Interviewer: The target is a phospholipase from Caudoviricetes: MPEAARKDQQDDVHSPDGTGDCCGDPTTQKTDEGSNNVFVNGFGVVREGDKMITHNSDDGGCCVPHAPVLTTFSSSVYINGKRAGRKGDMYEDHEIITGSTSVFIGG

The starting antibody Fv, numbered sequentially along each chain, is: VH: EVQLVQSGPEVKKPGASIKVSCRASGYTIINDLITWVRQAPGQGLEWMGWIYPKTGTTNSAQKFQGRVTMTTDTSTSTAYMEVRSLRSDDTAVYYCARINYNYYYDDESYYWGQGTLVTVSS VL: DIVMTQSPLSLPVTLGQPASISCRSSRGELLPGIETVANWFQQRPGQSPRRLIHNDSDRDSGVPDRFSGSGSRTDFTLKISRVEAEDVGVYYCMQENLGFYTFGQGTKVEIK

Computed backbone of the complex, before any changes:
Amino acid sequence: MPEAARKDQQDDVHSPDGTGDCCGDPTTQKTDEGSNNVFVNGFGVVREGDKMITHNSDDGGCCVPHAPVLTTFSSSVYINGKRAGRKGDMYEDHEIITGSTSVFIGG
Amino acid sequence: EVQLVQSGPEVKKPGASIKVSCRASGYTIINDLITWVRQAPGQGLEWMGWIYPKTGTTNSAQKFQGRVTMTTDTSTSTAYMEVRSLRSDDTAVYYCARINYNYYYDDESYYWGQGTLVTVSS
Amino acid sequence: DIVMTQSPLSLPVTLGQPASISCRSSRGELLPGIETVANWFQQRPGQSPRRLIHNDSDRDSGVPDRFSGSGSRTDFTLKISRVEAEDVGVYYCMQENLGFYTFGQGTKVEIK
Repeated sequence: MPEAARKDQQDDVHSPDGTGDCCGDPTTQKTDEGSNNVFVNGFGVVREGDKMITHNSDDGGCCVPHAPVLTTFSSSVYINGKRAGRKGDMYEDHEIITGSTSVFIGG
Repeated sequence: EVQLVQSGPEVKKPGASIKVSCRASGYTIINDLITWVRQAPGQGLEWMGWIYPKTGTTNSAQKFQGRVTMTTDTSTSTAYMEVRSLRSDDTAVYYCARINYNYYYDDESYYWGQGTLVTVSS
Repeated sequence: DIVMTQSPLSLPVTLGQPASISCRSSRGELLPGIETVANWFQQRPGQSPRRLIHNDSDRDSGVPDRFSGSGSRTDFTLKISRVEAEDVGVYYCMQENLGFYTFGQGTKVEIK
């Protein structure tokens, strides 16, 4: 079972936007949005459709700010009516690469 | 280097309150939980609560709800925990801690404060 | 409302011999499809606690490989393969229930 993903920059997200682009953005970005009332390690759980941290992309031009939304998630666990995000889930082409040290979410 | 440094020991009478401070150095207090744990003499660890300094969100064990207040001052990187209406069974060492730290950012610094002995006696 | 029950509460051991500490949780799942795991803490005499094990079995940085954790759902075990004098202290398991934390009672390890 993968580690639960936590909002508010608590988990790292690998970004392909930083590799070799003209902006030099870091390839490690962060989670941002999530639940306001279902906590893992004191932070809301990341959910289906939640945004990651805004950072620059080369989609549509160099140095264009964007915040991809979570597009893969648990198949069975719902948090506030949205499916829960975990380590390994994707914000489009950006992968969540860390998670909770104590709480796991299946599916 | 990360350190959590707590205020010194205190002696209190029943019915008084105590406010323990926990100053963080070497990291930004805003982005991490500060957790409070106490330990009565000869006893085990007891979780009291946590605060997330960025939002001020708190959560506490049920037995402390209503008489424990946790706050932070992010400008001084200091967390505070206040226990009101002290009883003799509140005598304990009180710790602040980072117990859910991200292991990717592991440094060799201390994640627990040194503890603050609070003695409640008549 | 998790209750963590440790066994034994007192564990005298001979230097160089193995030690095993059990922890049982009153809850295997927090909600359908959400499980919590055990973390393990060590408190040496006169010191603040430190985390040894997270995610049931992952050692924290600087923790010797003679410490190992295992288990699943409600039953967790901390093992010390060969006890050294510096391992004297009290060991605690801990779990989270969606923002609420619970420690076990502690297991005092001492050299006999």

Designer: All structures and shifts in binding here come from computation, not measurement.

Interviewer: What comes of VH asparagine 100 to glycine, VH glutamate 108 to tyrosine and VL valine 37 to leucine?

Designer: The design ranks better and becomes the running best. In CDR-L1, Leu37 keeps valine's backbone hydrogen bond with target Ser102 and its packing against Ser102 and Phe104. In CDR-H3, Gly100 gives up contact with target Asn41, while position 108 has no lasting contact either way.

The pose also shifts. VL Thr36, Asn55 and Leu98 gain interactions with target Val103, Thr101 and Val38 respectively, while VH loses contacts with target Asp8, Gln10 and Phe43. No single edit can take the credit.

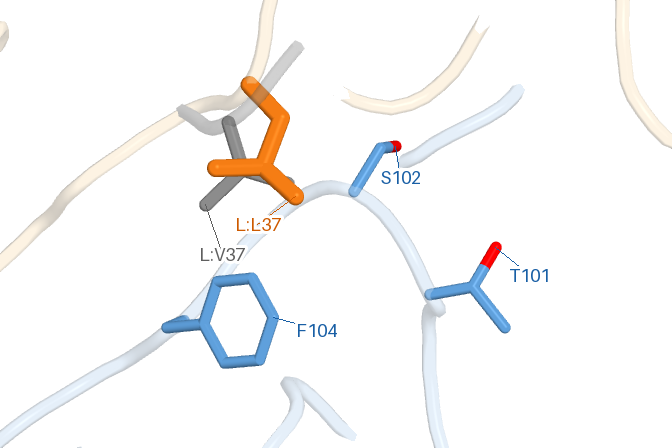
VL valine 37 to leucine beside target Thr101, Ser102 and Phe104, with the old side chain gray, the new orange and the target's residues blue. Here and below, any dashes link polar atoms that lie close in one sampled model; the text goes by what most predictions agree on, which may be fewer bonds.

Interviewer: And VH asparagine 59 to glycine, with VL proline 32 to valine and glutamate 35 to aspartate?

Designer: Computed binding drops sharply, and no reliable pose emerges. Beforehand, VH Asn59 rests against target Phe39, and VL Pro32 grazes target Val77. VL Glu35 lies against target Met1 and pairs backbones with Phe104. Shortening side chains may cost packing, but the edits are not separated.

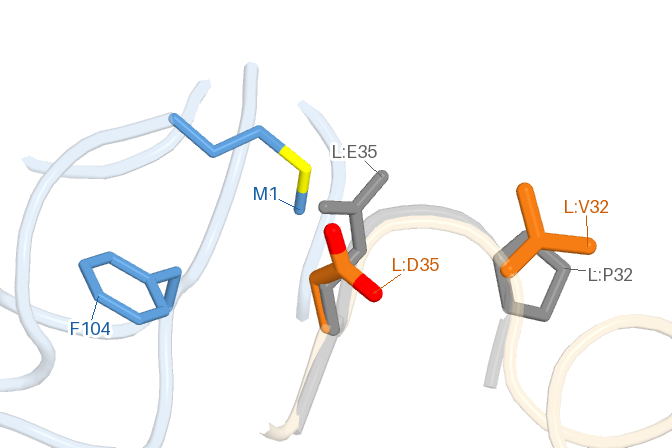
VL glutamate 35 to aspartate and proline 32 to valine, with target Met1 and Phe104.

Interviewer: What about VH tryptophan 50 to serine, VH tyrosine 103 to serine and VL proline 32 to phenylalanine?

Designer: That ranks far worse, with its placement uncertain. Trp50 in CDR-H2 covers target Phe39 and Gly42, whereas the other edited residues make little contact. Losing that broad aromatic surface is a plausible cause.

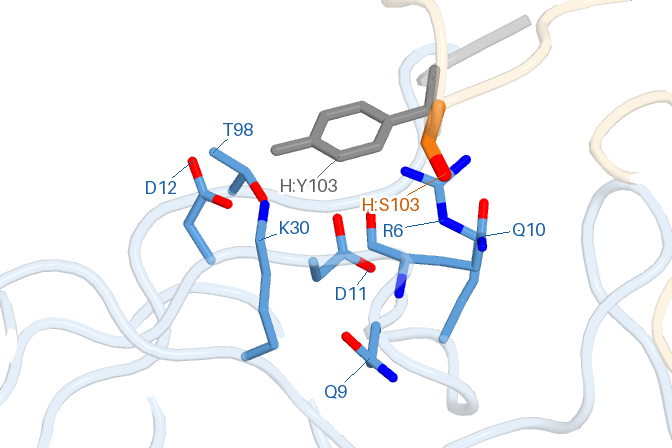
VH tyrosine 103 to serine, laid onto the earlier pose near target Gln9, Gln10 and Lys30.

Interviewer: How does VH tyrosine 108 to glutamine fare with VL asparagine 55 to serine?

Designer: It ranks much worse and has no dependable pose. Asn55 in CDR-L2 touches and hydrogen-bonds to target Thr101, while VH Tyr108 has no stable target contact. Either edit could be responsible.

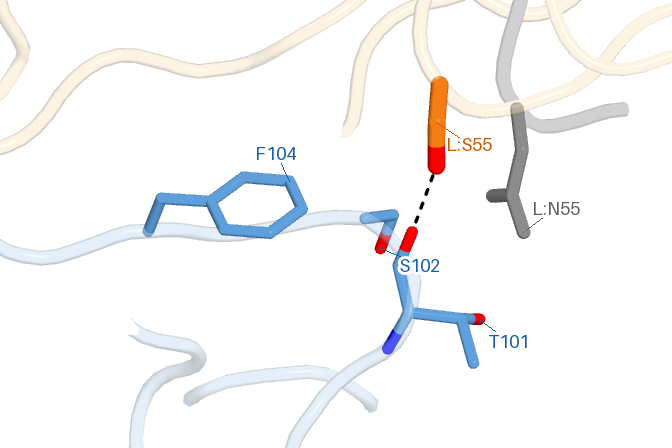
VL asparagine 55 to serine, with target Thr101, Ser102 and Phe104.

Interviewer: And VL asparagine 55 to tyrosine alone?

Designer: Computed binding goes down steeply. Tyrosine still hydrogen-bonds to target Thr101 and extends its packing to Ser102, so the contacts don't explain the loss. The ring may be too bulky here.

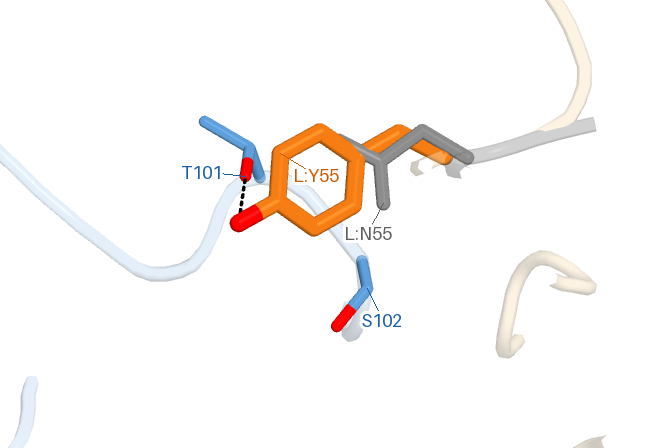
VL asparagine 55 to tyrosine, with target Thr101 and Ser102.

Interviewer: What does VL glutamate 96 to aspartate do in CDR-L3?

Designer: The design ranks far worse. Glutamate lies against target Val40 and hydrogen-bonds to Asn41, including its backbone. Aspartate only brushes Asn41. It has the same charge but is one carbon shorter, which suggests that reach matters at this target loop.

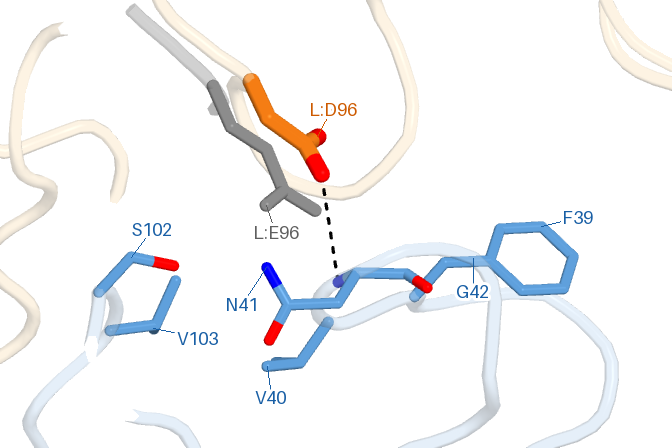
VL glutamate 96 to aspartate, with target Val40, Asn41 and Ser102.

Interviewer: How about VH tyrosine 103 to lysine with VL glycine 99 to threonine?

Designer: Computed binding falls a long way, leaving no trustworthy pose. Gly99 in CDR-L3 makes a backbone hydrogen bond with target Phe39, and a side chain might obstruct that close approach. VH Tyr103 has no persistent contact, though its replacement could also contribute.

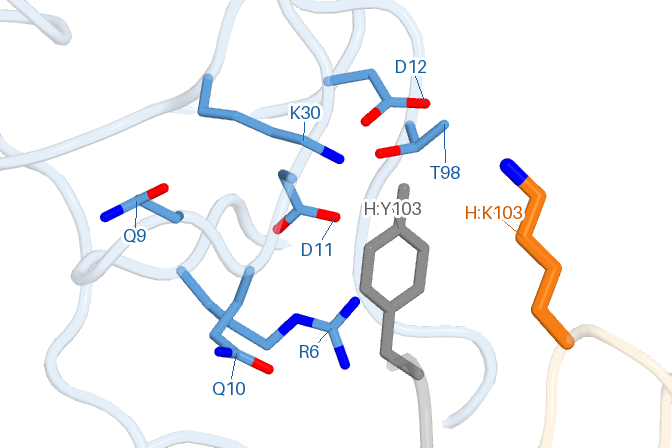
VH tyrosine 103 to lysine, overlaid on the earlier pose near target Gln9, Gln10 and Lys30.

Interviewer: And VH leucine 33 to isoleucine, with VL glycine 33 to lysine and glycine 99 to valine?

Designer: This ranks far worse and cannot be placed reliably. In the running best, VH Leu33 sits against target Gly42, while VL Gly33 and Gly99 bond to the backbones of target Gly106 and Phe39. Branching or added bulk could disturb any of these.

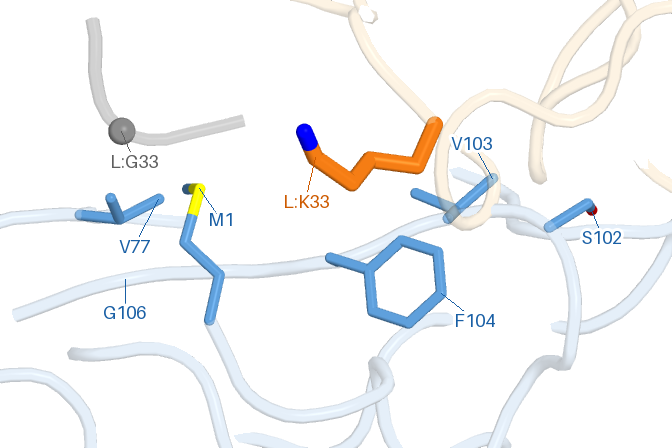
VL glycine 33 to lysine, laid onto the earlier pose near target Val77 and Gly106.

Interviewer: What happens with VH leucine 33 to asparagine alone?

Designer: Computed binding goes down heavily, and the pose becomes uncertain. Target Gly42 has no side chain, so this CDR-H1 leucine rests on backbone. A polar amide probably replaces that nonpolar cover poorly.

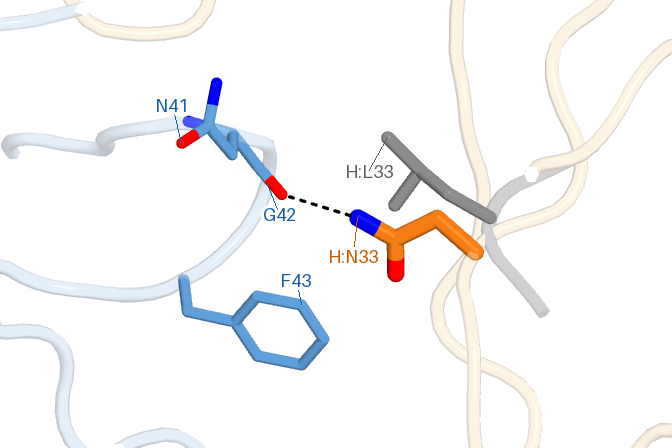
VH leucine 33 to asparagine, with target Asn41, Gly42 and Phe43.

Interviewer: And VL leucine 37 to asparagine with VL glycine 99 to aspartate?

Designer: The pair ranks much worse, without a convincing pose. One edit puts a polar group where leucine meets target Phe104; the other adds charge where glycine bonds to target Phe39. Either could be costly beside an aromatic residue.

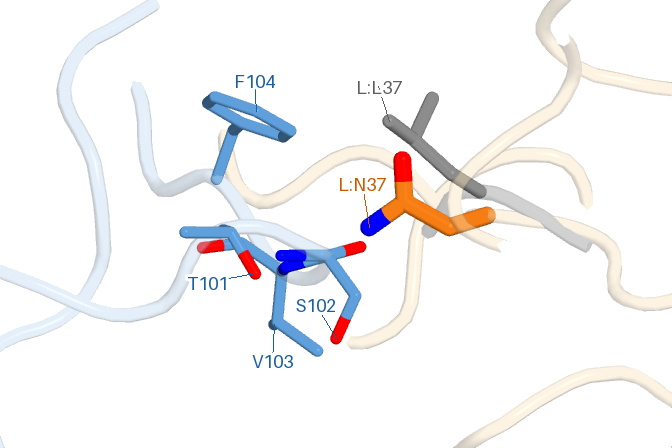
VL leucine 37 to asparagine, overlaid on the earlier pose near target Ser102 and Phe104.

Interviewer: What about VL glycine 33 to asparagine?

Designer: Computed binding goes up, and the edit joins the running best. This CDR-L1 residue keeps its backbone bond with target Gly106 and adds a hydrogen bond to Ser76. An amide suits a serine partner, which likely explains the gain.

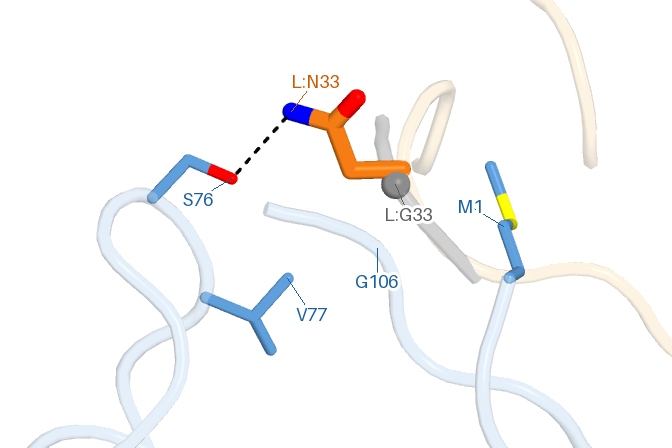
VL glycine 33 to asparagine, with target Ser76, Val77 and Gly106.

Interviewer: How does VL asparagine 55 to alanine compare?

Designer: It ranks about the same, so asparagine stays. In this comparison asparagine only skims target Thr101 and Ser102, and alanine skims Thr101. The amide appears dispensable in this design, even though tyrosine fares badly in the earlier one.

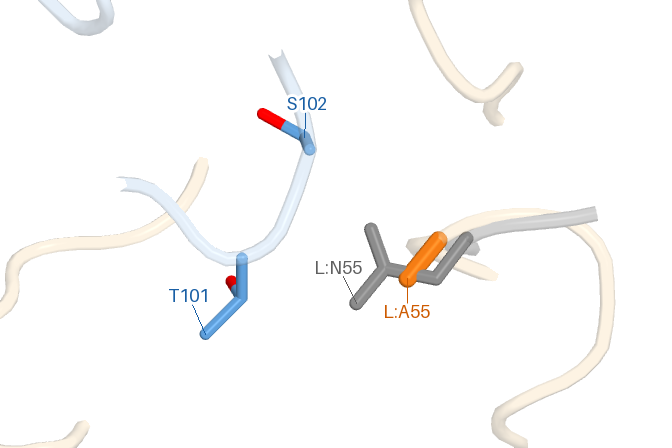
VL asparagine 55 to alanine, with target Thr101 and Ser102.

Interviewer: And VH tyrosine 101 to arginine with VH tyrosine 103 to glutamine, in CDR-H3?

Designer: The design ranks better, and both edits carry forward. Position 101 trades a faint contact with target Asn41 for faint ones with Gln10 and Phe43. Position 103, already grazing target Gln10, now also brushes Gln9 and Lys30. Flexible polar side chains may suit this largely polar patch, but such light contacts don't settle the cause.

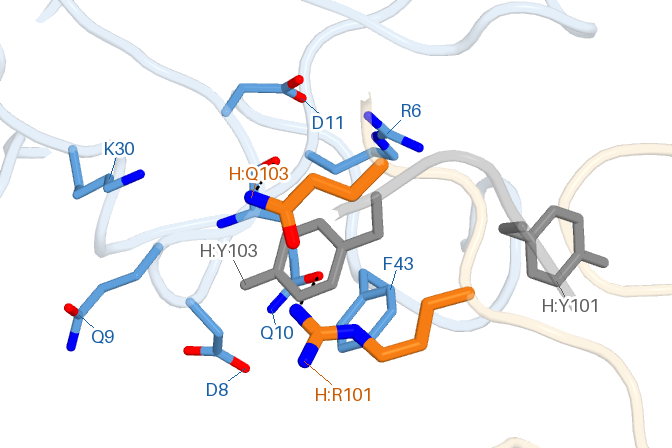
VH tyrosine 101 to arginine and tyrosine 103 to glutamine, with target Gln9, Gln10, Lys30 and Phe43.

Interviewer: What does VH isoleucine 30 to threonine do?

Designer: Computed binding is essentially unchanged, and the running best stands. Neither residue holds a contact with the target from this CDR-H1 position.

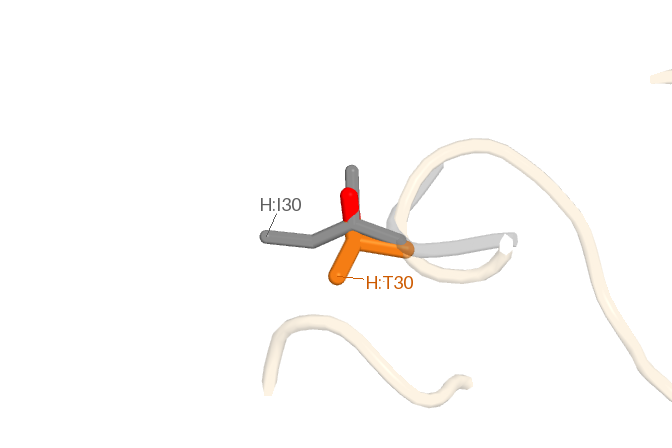
VH isoleucine 30 to threonine, with no target residue close enough to draw.

Interviewer: How about VH threonine 58 to leucine with VL leucine 37 to glycine?

Designer: It ranks worse. VL Gly37 keeps the backbone bond with target Ser102 but loses the packing against Ser102 and Phe104, the likelier cause. VH position 58 also loses a light touch on target Phe39. Meanwhile, VL Asn55 moves its hydrogen bond to target Thr101's backbone and settles against Ser102.

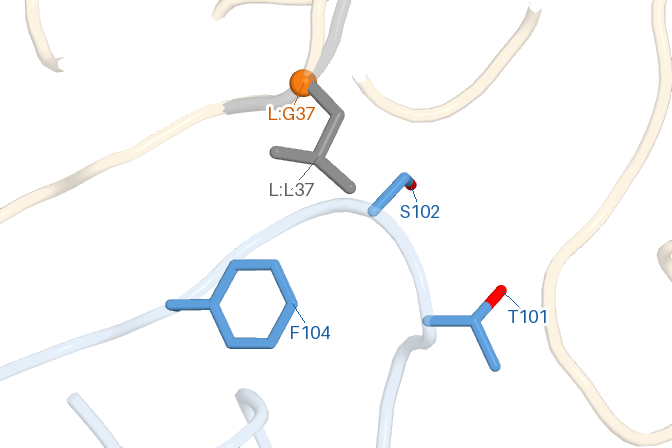
VL leucine 37 to glycine, with target Thr101, Ser102 and Phe104.

Interviewer: And VL threonine 36 to isoleucine with VL glycine 99 to tyrosine?

Designer: Computed binding goes far down, with no credible pose. Thr36 ordinarily leans on target Val103, and Gly99 pairs with target Phe39's backbone. Every design replacing Gly99 ranks far worse, suggesting little room there, although each carries other edits too.

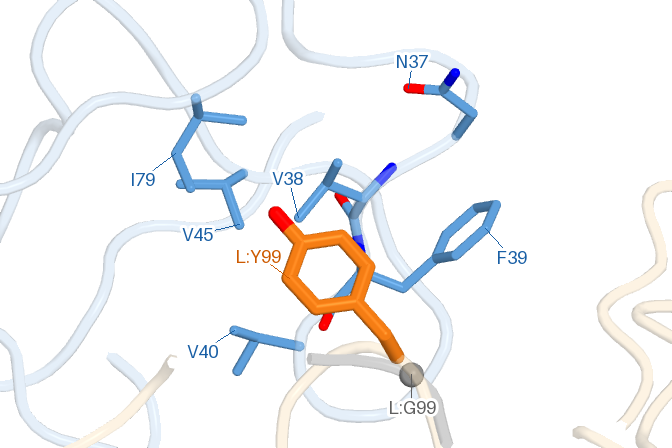
VL glycine 99 to tyrosine, laid onto the earlier pose near target Val38, Phe39 and Val40.

Interviewer: Which design is best overall?

Designer: The one carrying VH Gly100, Arg101, Gln103 and Tyr108, with VL Asn33 and Leu37. It ranks far better than the start, and its predicted interface is confident: VH: EVQLVQSGPEVKKPGASIKVSCRASGYTIINDLITWVRQAPGQGLEWMGWIYPKTGTTNSAQKFQGRVTMTTDTSTSTAYMEVRSLRSDDTAVYYCARIGRNQYYDDYSYYWGQGTLVTVSS VL: DIVMTQSPLSLPVTLGQPASISCRSSRGELLPNIETLANWFQQRPGQSPRRLIHNDSDRDSGVPDRFSGSGSRTDFTLKISRVEAEDVGVYYCMQENLGFYTFGQGTKVEIK

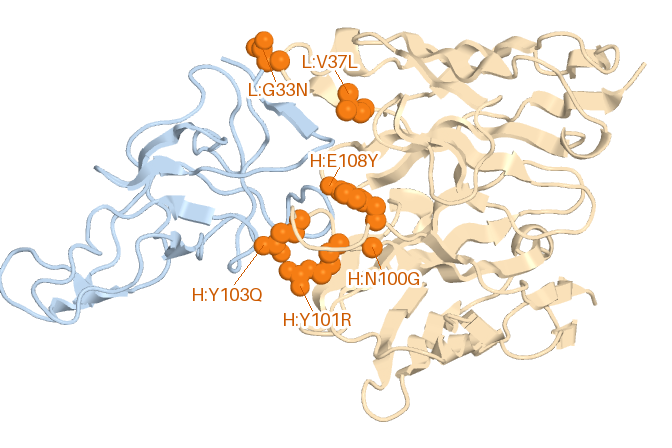
The final complex, with the target pale blue, the binder pale orange and side chains that differ from the start as orange spheres.

Interviewer: What does this target want from a binder?

Designer: The predictions favor VL residues 33, 35 and 37 pairing backbones with target Gly106, Phe104 and Ser102. Asparagine at VL 33 adds a bond to target Ser76, and a hydrophobic side chain at VL 37 covers target Phe104.

Along the target loop from Val38 to Phe43, they favor glutamate's reach at VL 96, nonpolar leucine at VH 33, and probably tryptophan at VH 50 and glycine at VL 99. At the edge, arginine and glutamine together are preferred to tyrosines at VH 101 and 103.

They argue against shortening VL Glu96, putting asparagine at VH 33 or placing tyrosine at VL 55. Less certainly, they disfavor stripping the side chain from VL 37 or adding one at VL 99.